# Minibinder substitutions on a DUF4143 domain-containing protein

The surface covered by the binder consisted of an exposed β-strand edge, a neighbouring patch of aromatic and aliphatic side chains, and a rim of polar loops. It belonged to the target, a DUF4143 domain-containing protein from Bacteroidota. All structures and outcomes described here were predicted by a structural model and have not been checked by experiment.

Target sequence: MRQTDDLEDQTLIGSLFENLVIIDILKKNHHKYLLRDYWFWRDSHGHEVDLLTKRGGGFEIFEMKSTQTILPKLFKGLDYFSDITKGKVNARTLVYGGLDNQDRTNYQVRAWDAV

Starting binder, 78 residues: QPPPVYPTEEYRKFGDKFLERARVLITLLSLEVIEEVERTDDRLIQIVEDEDGNRYLAIHRLDEDGTVNSTQEELPPQ

A model of the two together, with the target as the first chain:
Amino acid sequence: MRQTDDLEDQTLIGSLFENLVIIDILKKNHHKYLLRDYWFWRDSHGHEVDLLTKRGGGFEIFEMKSTQTILPKLFKGLDYFSDITKGKVNARTLVYGGLDNQDRTNYQVRAWDAV
Amino acid sequence: QPPPVYPTEEYRKFGDKFLERARVLITLLSLEVIEEVERTDDRLIQIVEDEDGNRYLAIHRLDEDGTVNSTQEELPPQ
Repeated sequence: MRQTDDLEDQTLIGSLFENLVIIDILKKNHHKYLLRDYWFWRDSHGHEVDLLTKRGGGFEIFEMKSTQTILPKLFKGLDYFSDITKGKVNARTLVYGGLDNQDRTNYQVRAWDAV
Repeated sequence: QPPPVYPTEEYRKFGDKFLERARVLITLLSLEVIEEVERTDDRLIQIVEDEDGNRYLAIHRLDEDGTVNSTQEELPPQ
């Protein structure tokens, strides 16, 4: 009973997207001998940061969404984490399923294959 | 002598820094450790408290790729 429109299958697809992007980031850094520290964080209310790393004396956070459409709700996890860490986050990046890269005032938006 | 499957120096660096990396995250989240519940080479379980006095069970795991995977589960109020 596992088809592409099954809710469990679509949740799995989102998780696979997230893992592929994270693995790609880790492999690029390992290939360049950049031994960065990486974290994943989640709370019991569904707030999460899919990848956190230290950069430039501060921290960089990533959220991965397989959607191709950018809506304001996609930034909520980045905003929440930045708020509770009281300005210790230097960069907030949404990685998504579309094709366009954007630099916004408070966020970077990156295509899944451009990270 | 543990027999590493991968470059020994790289694996040792992840494990050697695991506890500090968990502490960095807890500090970044403005949490205070109240109690250490469990500690192993790749797992750390703590009770932590935020500025408002809410308590959480924080579970940190060192994944094979070197990522510290942390989850935070709200504990009932006392």

In the starting design, the binder's fourth strand paired with the target backbone from Tyr38 to Ser44. The binder's first helix laid Val24, Leu25, Leu28 and Leu29 across a target patch that included Trp39, Trp41, Phe59 and Phe81. Every substitution below was made in the binder, and each variant was compared with the parent, meaning the best design up to that point.

## 1. Ser30 to Asn

Changing Ser30 to Asn, in the loop after the first helix, gave a variant superior by the score. Serine had only grazed the target's Ile84 and Lys86. Asparagine hydrogen-bonded to the target's Ile84 backbone and Lys88 side chain and rested against Lys86. Its longer amide, both a donor and an acceptor, probably reached partners that serine could not. This variant became the parent.

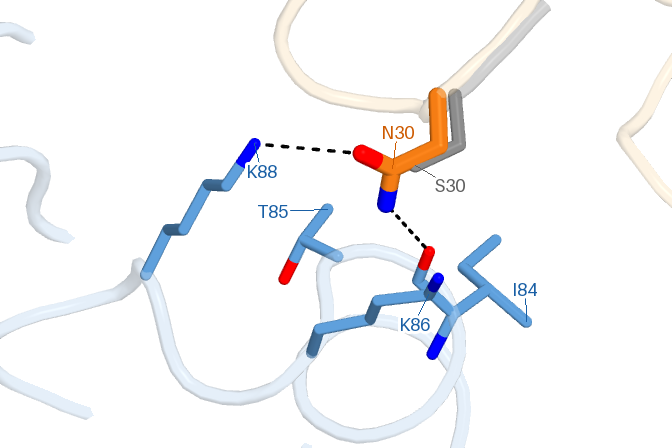
Ser30 to Asn, with the old side chain in gray, the new one in orange, and target residues Ile84, Thr85, Lys86 and Lys88 in blue. The close-ups each come from a single predicted structure, whose polar contacts are dashed; some don't hold up in repeat predictions, and the text doesn't count them.

## 2. Asn69 to Asp

With Asn69 to Asp in the fourth strand, the variant was far inferior by the score. Aspartate kept the contact with the target's Phe40 and added a salt bridge to its Arg42, while binder Gln72 stopped packing against target Trp41. These changes do not clearly explain so large a drop, though a charge beside an aromatic ring may have been costly to desolvate. Asn69 stayed.

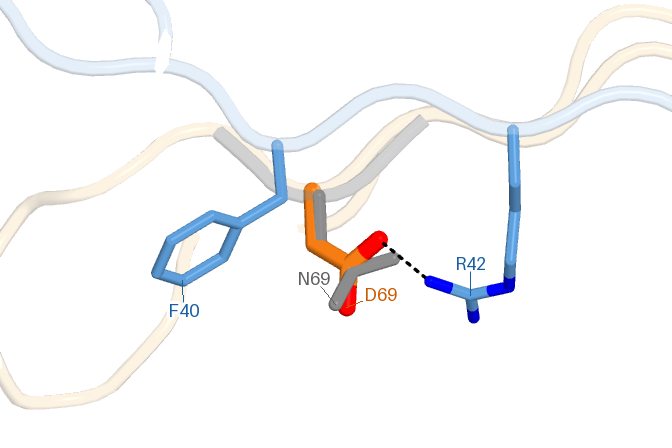
Asn69 to Asp, near target Phe40 and Arg42.

## 3. Leu29 to Asn

Leu29 to Asn, in the first helix, proved far inferior to the parent. Leucine had nestled against the target's Trp41, Phe81 and Ile84, and the model could not place the variant with confidence. A polar amide was probably a poor match for this hydrophobic patch, which offers few hydrogen-bond partners. Leucine was retained.

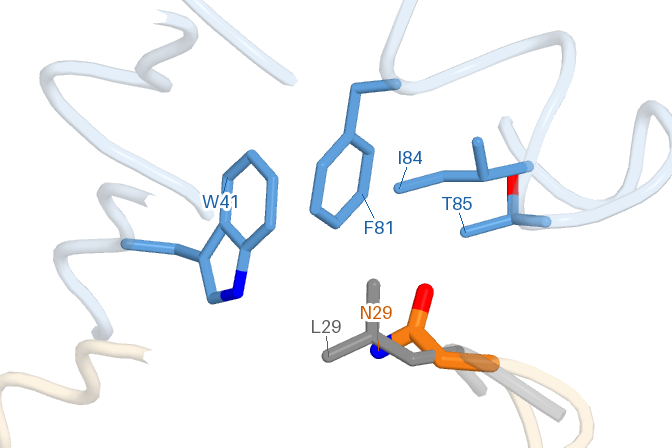
Leu29 to Asn, with the variant laid onto the parent's pose beside target Trp41, Phe81, Ile84 and Thr85.

## 4. Gln72 to Leu

The score put Gln72 to Leu, in the fourth strand, far below the parent. Glutamine had hydrogen-bonded to the target's Trp41, lain against Trp41 and Asp43, and paired through its backbone with Arg42 and Ser44. No reliable binding arrangement emerged for the variant. Leucine cannot make a side-chain hydrogen bond, a plausible cause of the decline, and the substitution was dropped.

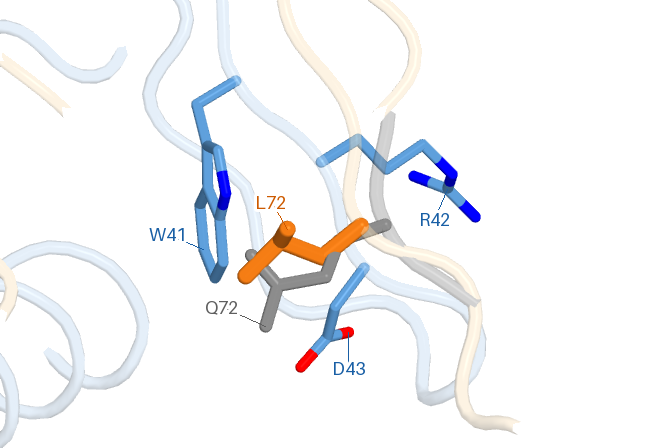
Gln72 to Leu, with the variant superimposed on the parent's pose near target Trp41, Arg42 and Asp43.

## 5. Lys17 to Arg

Lys17 to Arg, in the first helix, left the score about level. Lysine had made no consistent contact with the target, whereas arginine formed a salt bridge with the target's Asp37. Ion pairs at a rim compete with water, which may be why this one added little. The parent was unchanged.

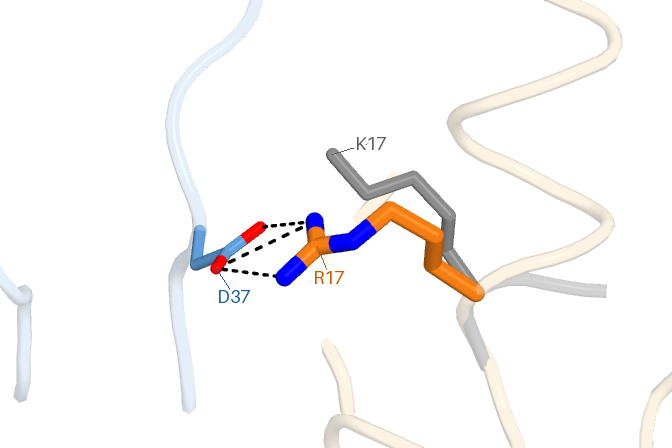
Lys17 to Arg, with target Asp37.

## 6. Asp65 to Ser

The variant carrying Asp65 to Ser was comparable to the parent. In this binder loop, aspartate had leaned on the target's Leu26, which the smaller serine only brushed. Neither the charge nor that contact seemed to matter much, and Asp65 remained.

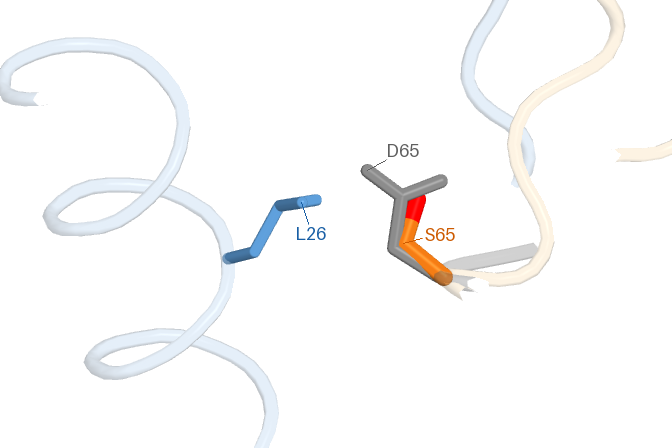
Asp65 to Ser, beside target Leu26.

## 7. Gln72 to Leu and Glu74 to Asp

Combining Gln72 to Leu with Glu74 to Asp, both in the fourth strand, made the variant far inferior by the score. Leu72 kept the backbone pairing with the target's Arg42 and Ser44 and still touched Asp43, but it lost both the hydrogen bond and the packing with Trp41. Asp74 hydrogen-bonded to the target's His45, as glutamate had. Since Leu72 alone had caused a large drop in variant 4, it was the likelier cause here. Neither substitution was kept.

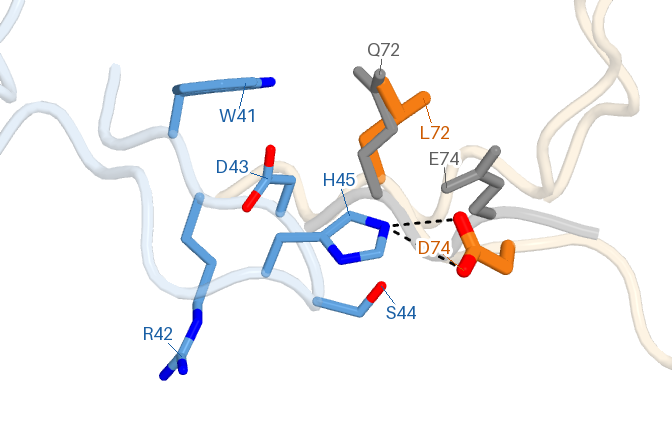
Gln72 to Leu and Glu74 to Asp, along target residues Trp41 to His45.

## 8. Lys17 to Arg and Ser70 to Thr

Together, Lys17 to Arg and Ser70 to Thr were superior by the score. Arg17 again formed a salt bridge with the target's Asp37, while binder Arg21 lost its own bridge to that residue and its hydrogen bond to the target's Tyr38 backbone. In the fourth strand, Thr70 preserved serine's backbone bonds to target Phe40 and Arg42 and newly packed against Trp41.

Threonine adds a methyl group and suits β-strands. Arg17 alone had made little difference, so the gain probably came from Thr70 or from the combination, although Thr70 was never tried by itself. Both substitutions passed into the new parent.

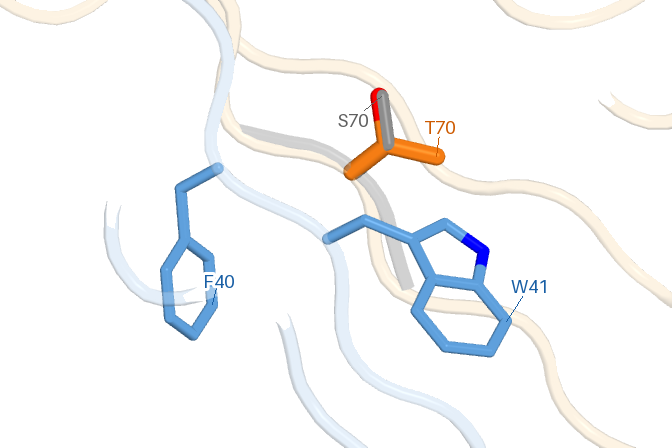
Ser70 to Thr, next to target Phe40 and Trp41.

## 9. Thr8 to Asp

Thr8 to Asp, in a loop near the binder's N-terminus, made no appreciable difference to the score. Neither residue held a lasting contact with the target. Binder Arg21 regained its bonds to target Asp37 and the Tyr38 backbone, with no evident benefit. Thr8 was kept.

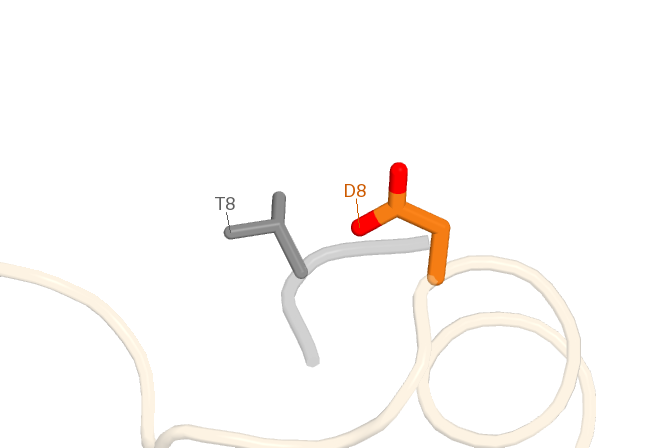
Thr8 to Asp, with the parent laid onto the variant's pose and no target residue close enough to draw.

## 10. Thr67 to Tyr

By the score, Thr67 to Tyr in the fourth strand was inferior. Threonine had sat against the target's Tyr38 and Trp39. Tyrosine kept both contacts and reached Phe40 as well, and binder Arg21 recovered its bonds to target Asp37 and Tyr38. The added contacts do not account for the decline, but the large ring may have fitted less well than a compact, β-branched side chain. The parent stood.

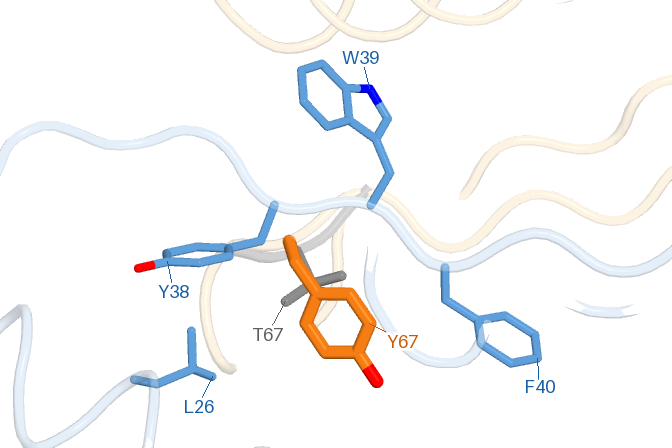
Thr67 to Tyr, among target Leu26, Tyr38, Trp39 and Phe40.

## 11. Glu74 to Asp

On its own, Glu74 to Asp was neither superior nor inferior. Both acids hydrogen-bonded to the target's His45 and lay against it, so this end of the strand apparently tolerated either length. Binder Arg21 also bridged to target Asp37, and binder Thr71 met target Arg42. The result supported Leu72 as the problem in variant 7, and Glu74 stayed.

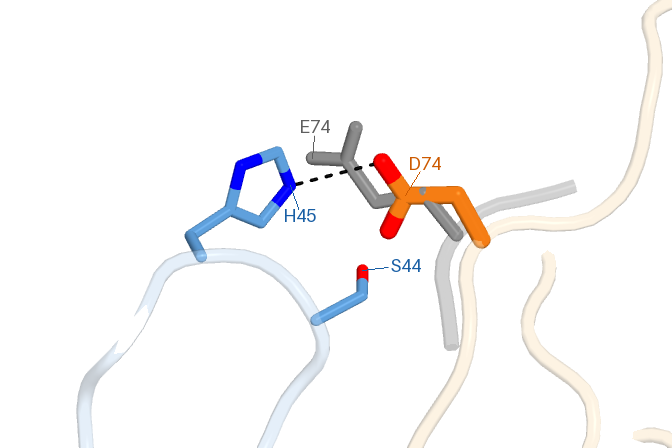
Glu74 to Asp, near target Ser44 and His45.

## 12. Ala22 to Gln

Ala22 to Gln, in the binder's first helix, yielded a far inferior variant. Neither side chain engaged the target steadily. Elsewhere, binder Asn30 lost its hydrogen bond to target Lys88 and binder Glu74 no longer packed against target His45, while binder Arg21 and Thr71 gained contacts. The effect was presumably indirect: the larger side chain may have disturbed the binder's own packing. Alanine was retained.

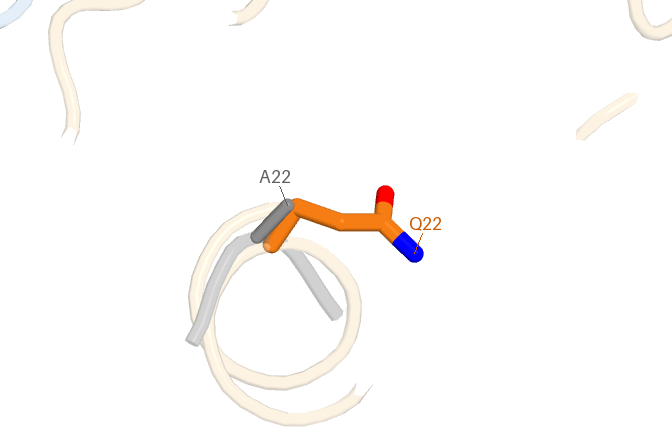
Ala22 to Gln, with no target residue near enough to be shown.

## 13. Thr27 to Trp

The score hardly moved with Thr27 to Trp, also in the first helix. Threonine had just skimmed the target's Lys88. Tryptophan packed against target Phe59 and Lys88, and its backbone hydrogen-bonded to that lysine. There appeared to be room for a large ring at this edge, but filling it brought no predicted advantage, so Thr27 remained.

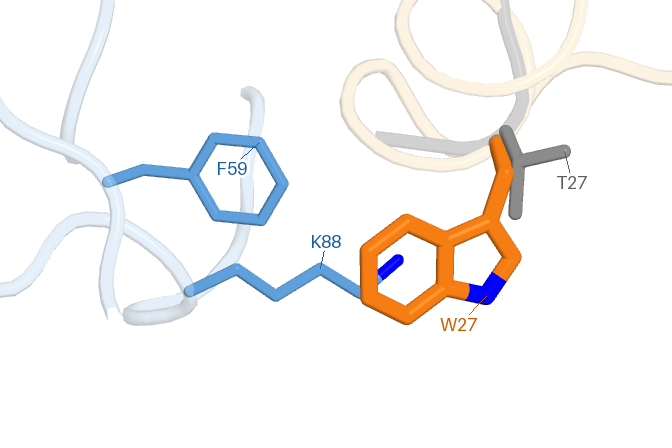
Thr27 to Trp, beside target Phe59 and Lys88.

## 14. Gln72 to Leu

Gln72 to Leu, now made in the parent carrying Arg17 and Thr70, was far inferior by the score. The backbone bonds to target Arg42 and Ser44 and the contact with Asp43 survived, but both interactions with Trp41 disappeared. Contacts gained by binder Arg21 and Thr71 did not compensate. Strand pairing alone was seemingly not enough at this position, and glutamine was kept.

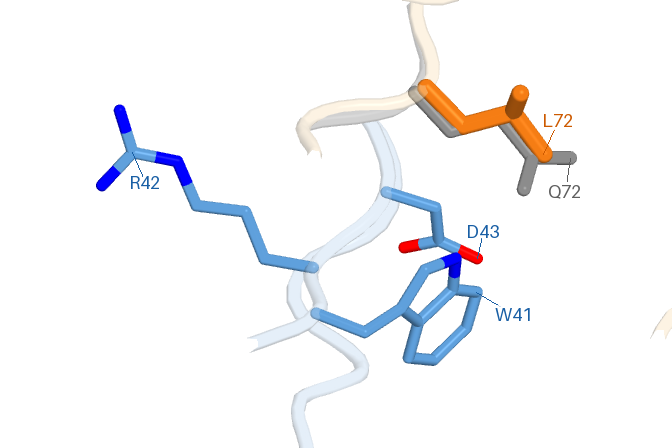
Gln72 to Leu, with target Trp41, Arg42 and Asp43.

## 15. Val68 to Trp

The substitution Val68 to Trp left the design far inferior to its parent. Valine, in the fourth strand, had paired with the backbone of target Tyr38 and Phe40 and packed against Trp39. The variant's position on the target was uncertain. A bulky indole probably could not fit where the two strands met, and Val68 stayed.

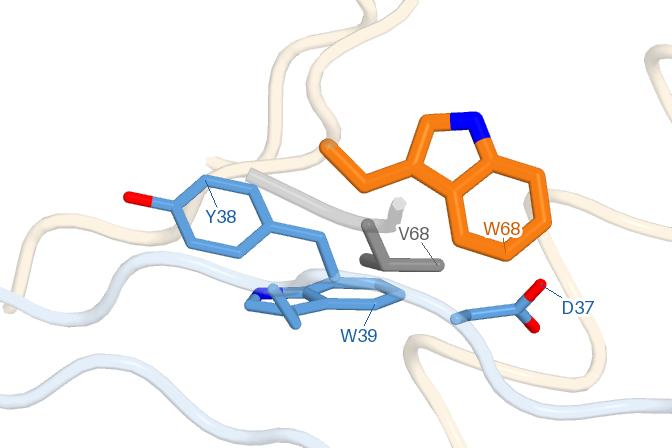
Val68 to Trp, near target Asp37, Tyr38 and Trp39.

## 16. Thr67 to Ile

Thr67 to Ile was superior by the score. Isoleucine maintained the contacts with target Tyr38 and Trp39 and extended to target Leu26, which binder Asp65 ceased to touch. It has threonine's β-branched shape but is wholly nonpolar, so it probably filled this hydrophobic spot without the bulk of tyrosine. The substitution was carried forward.

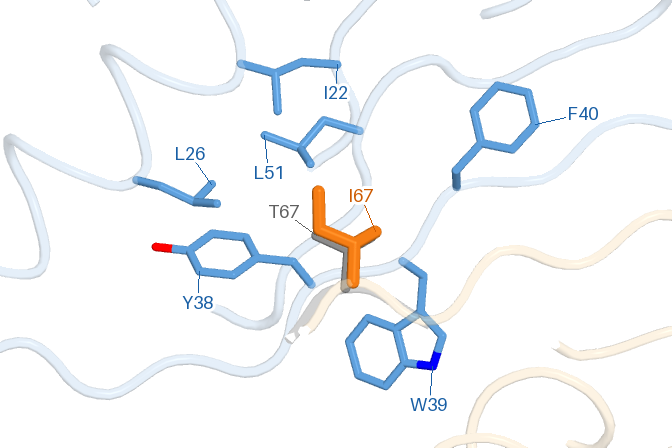
Thr67 to Ile, surrounded by target Ile22, Leu26, Tyr38, Trp39, Phe40 and Leu51.

## The resulting design

Variant 16 was the best overall. It combined Lys17 to Arg, Ser30 to Asn, Thr67 to Ile and Ser70 to Thr, was far superior to the starting design by the score, and had a confidently predicted interface.

Final sequence: QPPPVYPTEEYRKFGDRFLERARVLITLLNLEVIEEVERTDDRLIQIVEDEDGNRYLAIHRLDEDGIVNTTQEELPPQ

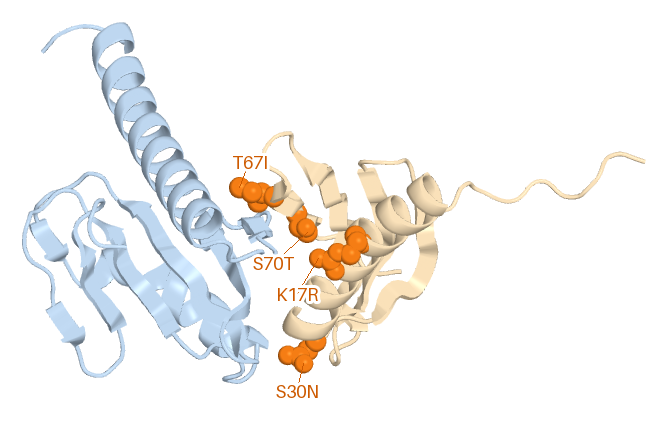
The final complex, with the target in pale blue, the binder in pale orange, and side chains that differ from the start as orange spheres.

## What this target wants from a binder

The predictions favored a binder strand paired along the target's Tyr38 to Ser44, with compact, β-branched side chains: Ile67 reaching target Leu26, Val68 against Trp39 and, less certainly, Thr70 against Trp41. They also favored neutral amides at binder positions 69 and 72, the latter hydrogen-bonding to target Trp41.

On the binder helix, the model favored hydrophobic Leu29 against target Trp41, Phe81 and Ile84. Val24, Leu25 and Leu28 covered the rest of the patch but were never varied. At the rim, binder Asn30 was preferred for its reach to the target's Ile84 backbone and Lys88. Binder Arg17 and Arg21 met target Asp37, and either acid at binder position 74 suited target His45.

In the binder, the predictions argued against large aromatics at 67 and 68, aspartate at 69, leucine at 72, asparagine at 29 and glutamine in place of Ala22. An added salt bridge or a larger contact surface was not, by itself, a dependable sign of a better predicted design.